# Side-chain replacements in a minibinder against a fungal peptide-methionine (S)-S-oxide reductase

The target was a fungal peptide-methionine (S)-S-oxide reductase with the sequence: MASNIVSKIKTTESSQLAAFAAGCFWGVEHIFRKHFNVPDQIVDIKVGYANGKEDIHSPSYKAVCTGATNFAEAVLVSYEPSRVSYKELTEFFFRIHDPTTLNSQGPDVGTQYRSGIYYTTPEQQDVAQRVKDVFQREWYKDSKIVTNIEPLKSFYDAEEYHQLYLHVNKDGYTCPTHFLREKPL

The starting binder had the sequence: VPNRFEAATDPAELSRLDHLVIGFMDYLRWVERNGGADVLFVYMSPEEIPEDFELIREFRAYRERLR

All structures and binding outcomes described here were predicted by computation, and none was measured.

## The contact face of the first helix

In silico, the affinity of the first candidate, A12S, fell far below that of the starting design, which served as the template. Binder A12 had rested against target V109, whereas the serine variant could not be placed reliably. A hydroxyl group may have suited this nonpolar contact poorly.

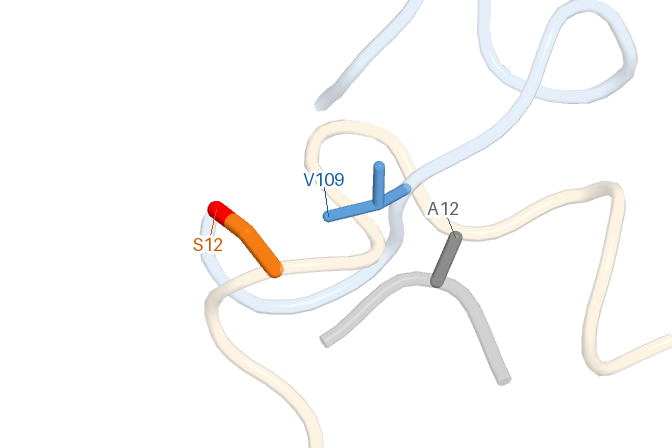
A12S overlaid on the template's pose near target V109, with the old side chain gray, the new one orange and target residues blue. Throughout, dashed lines are the polar contacts of just the one model drawn; the description keeps to bonds found in a majority of the models.

The pair A12Y and W30Y amounted to a large predicted setback. In the template, A12 met target V109 and W30 lay against target E160 and Y161. No dependable binding mode emerged for the candidate, so possible crowding at position 12 could not be separated from loss of the broad tryptophan ring.

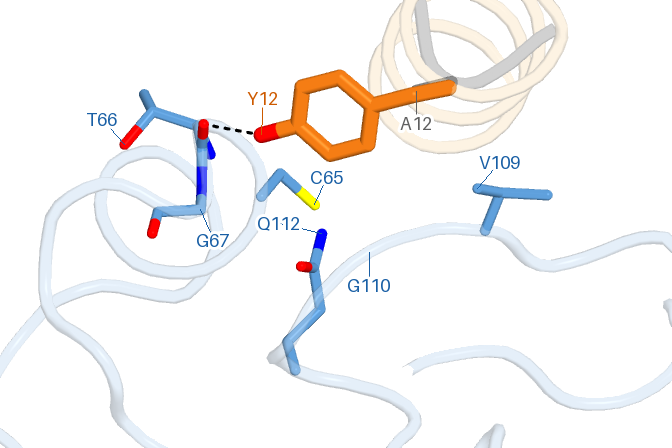
A12Y with target C65, T66, V109 and Q112.

Modelling placed L20D with D26L far below the template. Binder L20 had contacted target K62 and C65, and binder D26 target Y165, but the new complex was too uncertain to interpret. Burying a charge at position 20 or adding nonpolar bulk at position 26 could have been responsible.

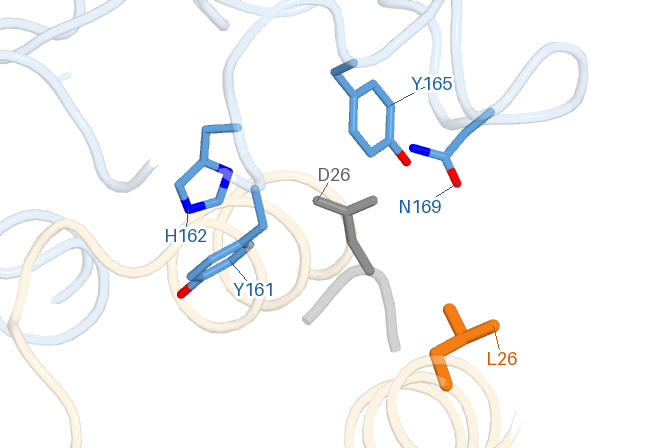
D26L overlaid on the template's pose beside target Y161, H162, Y165 and N169.

When R33Y was introduced, predicted affinity fell sharply. The arginine had leaned on target V168, and the tyrosine variant had no trustworthy pose. A rigid ring may have been a poor substitute for a flexible, charged chain.

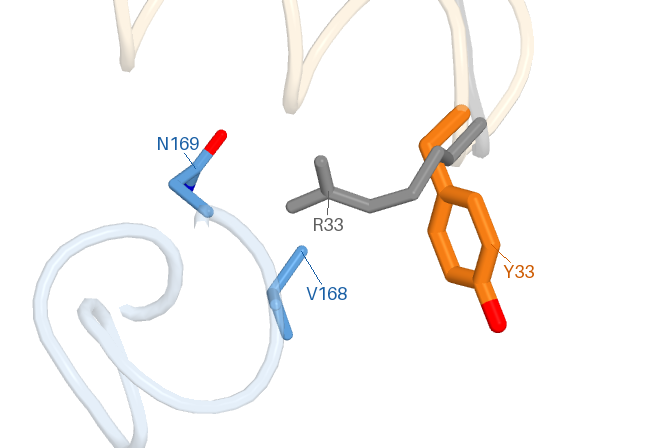
R33Y with target V168 and N169.

The computed affinity of the candidate carrying D26A and R60H declined steeply relative to the template. Binder D26 had touched target Y165, while R60, on the second helix, had no lasting target contact. The candidate's placement was uncertain, and the loss could not be assigned to either replacement.

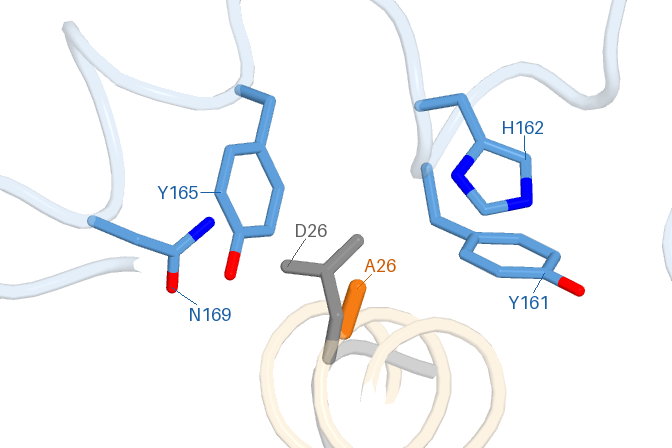
D26A overlaid on the template's pose beside target Y161, H162, Y165 and N169.

## The rim near target N169

The prediction for R29K was an improvement, and this candidate became the template. Arginine and lysine both only grazed target N169, and elsewhere binder R16 lost its contact with target T66. These contacts did not explain the gain.

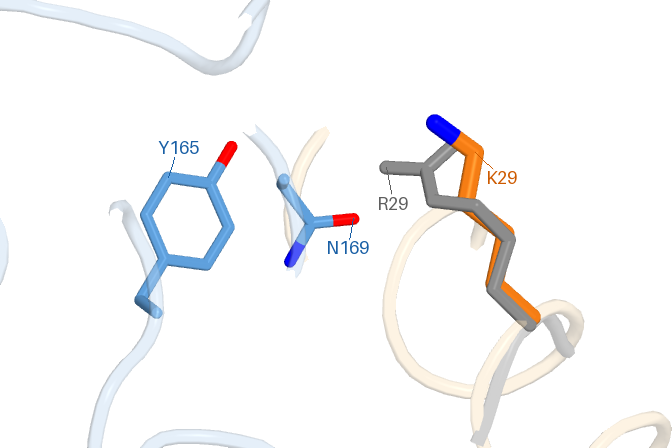
R29K with target Y165 and N169.

Calculation put K29V below the new template, so lysine was retained. Valine likewise only brushed target N169, but binder D26 switched its hydrogen bond from target N169 to Y165, and binder R16 regained target T66. The cost may have come from this rearrangement or from valine's low tendency to form a helix.

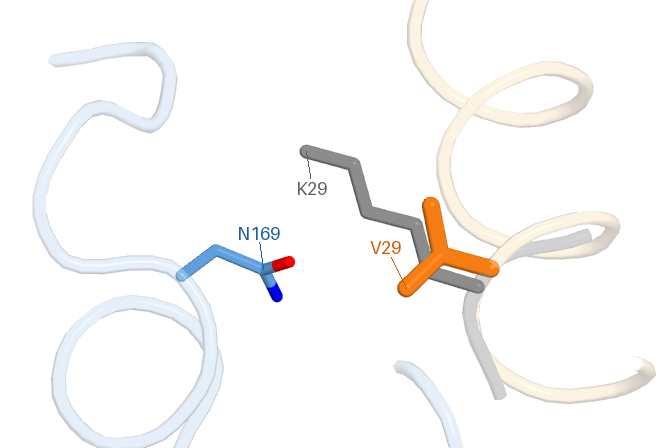
K29V beside target N169.

## The target's aromatic residues and the loop around D108

With I22Y and M44Y in the binder, predicted affinity rose, and both were carried into the template. Binder Y22 lay against target W26 and Y173, as isoleucine had. In the binder's loop, M44 had scarcely reached target K62 and Y161, whereas Y44 settled against K62. Either an added ring among aromatic neighbours or fuller packing by the loop could have helped, but neither was tested alone.

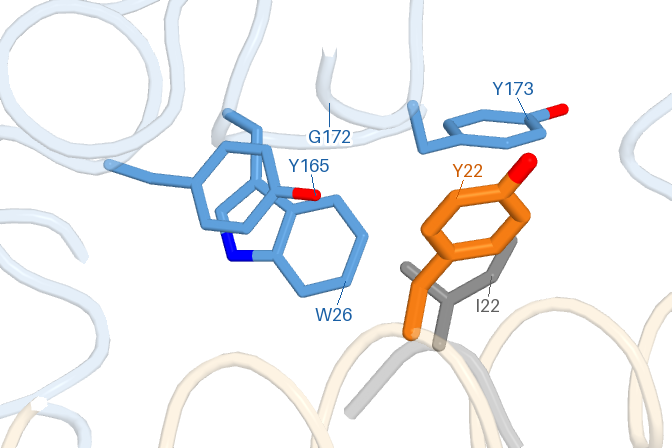
I22Y with target W26, Y165, G172 and Y173.

In silico, the S15I candidate's affinity dropped far below the template's. Binder S15 had formed a hydrogen bond to the backbone of target V109, while isoleucine instead pressed against target P107 and D108. The new packing apparently could not compensate for losing a hydroxyl matched to the target's main chain.

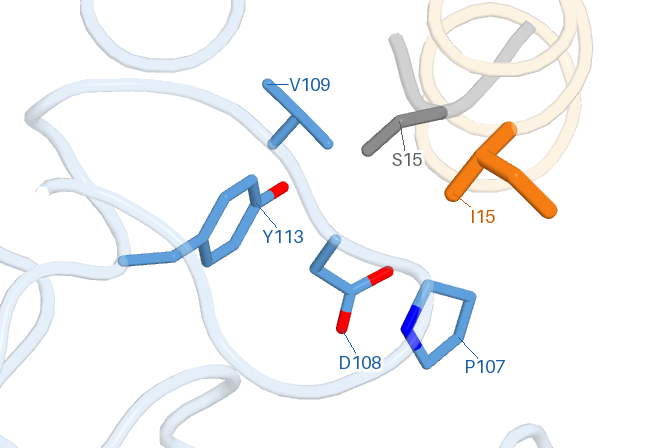
S15I with target P107, D108, V109 and Y113.

D26G represented a large predicted improvement and was adopted into the template. The aspartate had contacted target Y161 and Y165 and hydrogen-bonded to N169, whereas glycine only skimmed them. Elsewhere, binder Y22 gained a backbone hydrogen bond to target Y165 and a contact with G172, and binder R33 met target V168, although binder K29 lost its hydrogen bond to target N169. Removing the side chain probably let the helix sit closer, outweighing glycine's usual cost to helical stability.

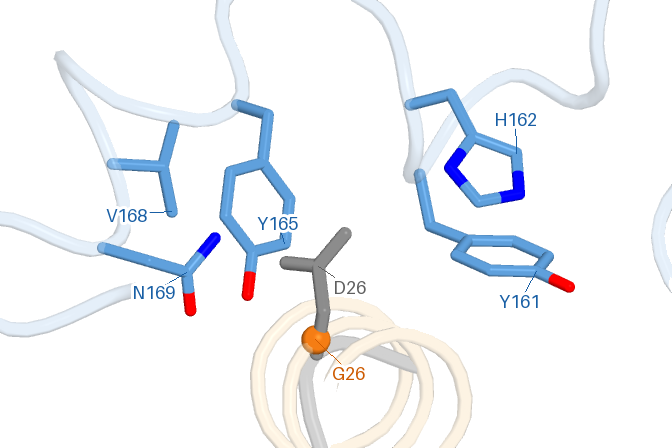
D26G with target Y161, H162, Y165, V168 and N169.

Modelling ranked L20G with Y22F far beneath this template. Binder L20 had covered target K62 and C65, and binder Y22 had adjoined target W26, G172 and Y173, but the candidate gave no reliable complex. Losing the whole leucine side chain seemed more drastic than losing a hydroxyl, although the effects were not isolated.

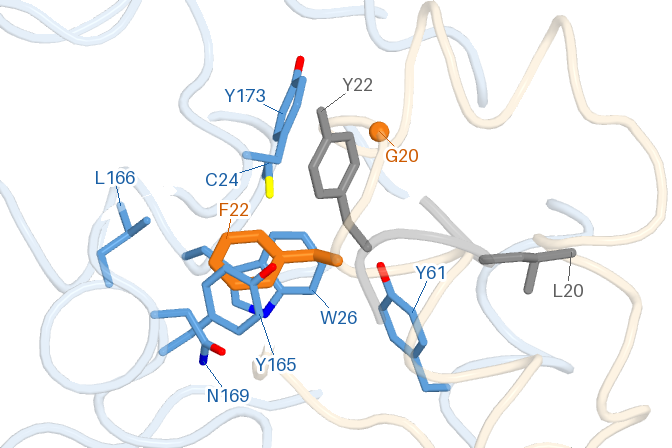
Y22F and L20G overlaid on the template's pose near target C24, W26, Y61, Y165 and Y173.

## The edge and centre of the helical interface

When K29R was introduced, predicted affinity held, and the template kept its lysine. Packing by binder K29 against target V168 gave way to a hydrogen bond from arginine to that residue's backbone. Lysine's earlier advantage therefore appeared to depend on the surrounding sequence.

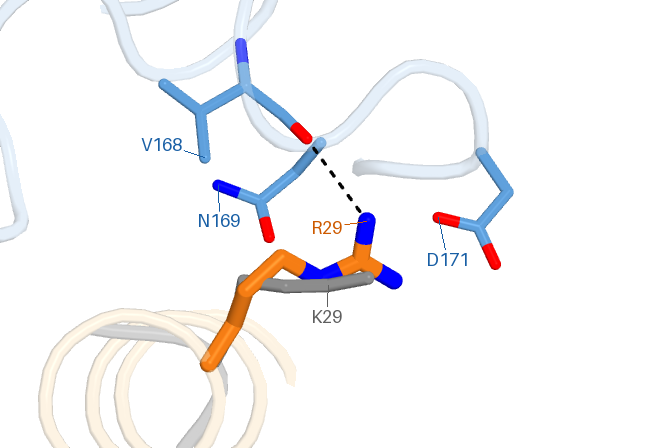
K29R with target V168, N169 and D171.

The computed affinity of the H19E candidate declined greatly relative to the template. Binder H19 had nestled among target C24, D108, Y113 and Y173, with hydrogen bonds to Y61, D108 and Y113. Glutamate preserved the bonding to Y61 and the packing against Y113, but brought its negative charge close to target E73 and D108. Binder Y22 also lost contact with target G172. Repulsion and the lost hydrogen bonds were the likely causes.

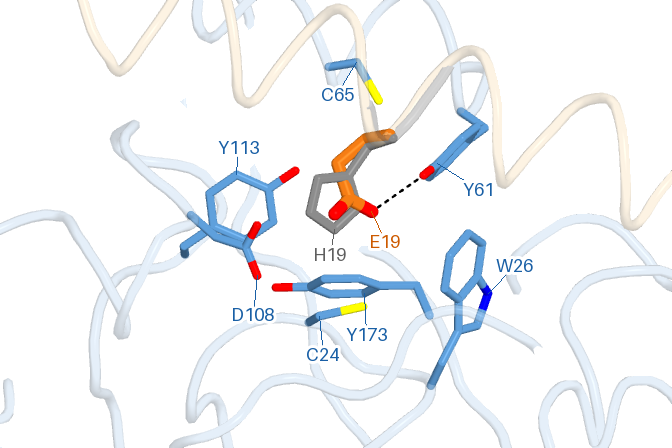
H19E with target C24, Y61, D108, Y113 and Y173.

Together, G26A and P50V were a neutral change in the predictions, and neither was kept. Binder position 50 made no persistent target contact before or after. Alanine rested on target Y165, and binder K29 gained a hydrogen bond to the backbone of target V168, while binder Y22 lost its backbone bond to Y165 and its contact with target G172. Alanine thus seemed tolerable here, suggesting that the earlier loss with D26A involved R60H or the different template.

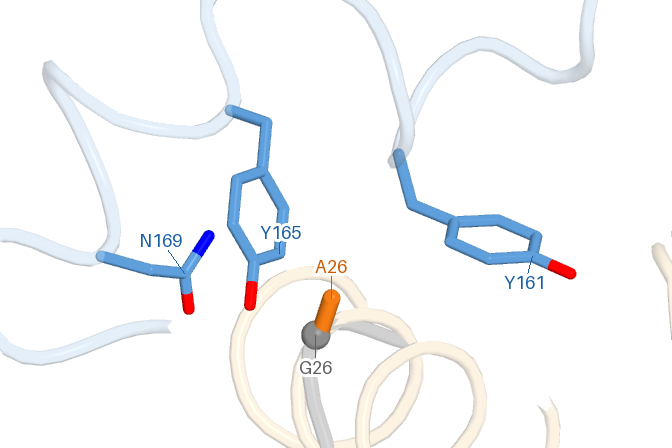
G26A with target Y161, Y165 and N169.

Calculation placed Y27V far below the template. Valine still touched target Y161, as tyrosine had, but in the binder's loop Y43 lost its packing against target E160 and Y44 its hydrogen bond to target Y161. The large ring at position 27 may therefore have helped hold that loop against the target.

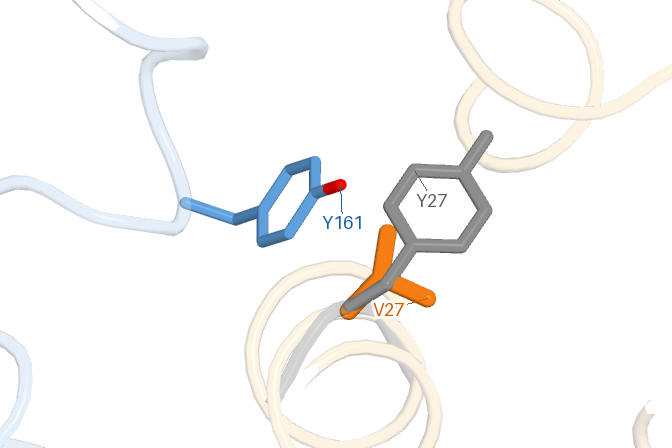
Y27V beside target Y161.

## The interface as a whole

The design with the best predicted binding, far ahead of the start, carried I22Y, D26G, R29K and M44Y: VPNRFEAATDPAELSRLDHLVYGFMGYLKWVERNGGADVLFVYYSPEEIPEDFELIREFRAYRERLR

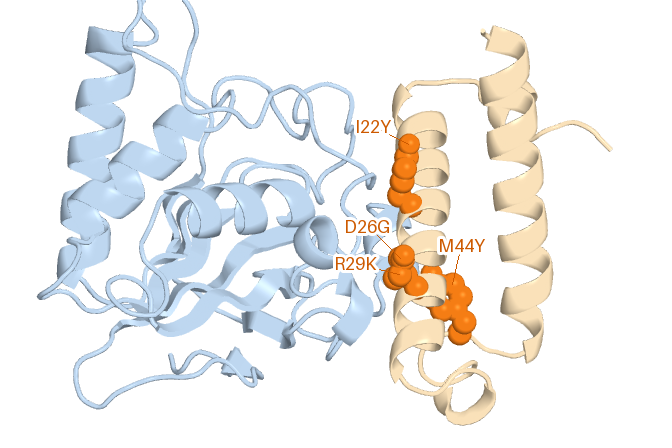
The final complex, with the target pale blue, the binder pale orange and side chains that differ from the start shown as orange spheres.

The predictions favored a first helix anchored by histidine at position 19, hydrogen-bonded to target Y61, D108 and Y113. Nearby, they preferred alanine at position 12 against target V109 and serine at position 15 bonded to its backbone. Position 26 was best kept very small, with glycine the best supported choice. Tyrosine suited position 27 against target Y161, and long, basic side chains suited the rim near target V168, with lysine or arginine at position 29 and arginine at 33.

Support for binder L20, Y22, W30 and Y44, all large packing residues, came only from paired replacements. Binder Y43, lying against target E159 to Y161, was never varied, nor were binder E48 and D52, which formed salt bridges with target K62.

On these predictions, a binder should avoid a negative charge at position 19, serine at 12, tyrosine at 33, and branched aliphatic residues such as isoleucine at 15 or valine at 27 and 29.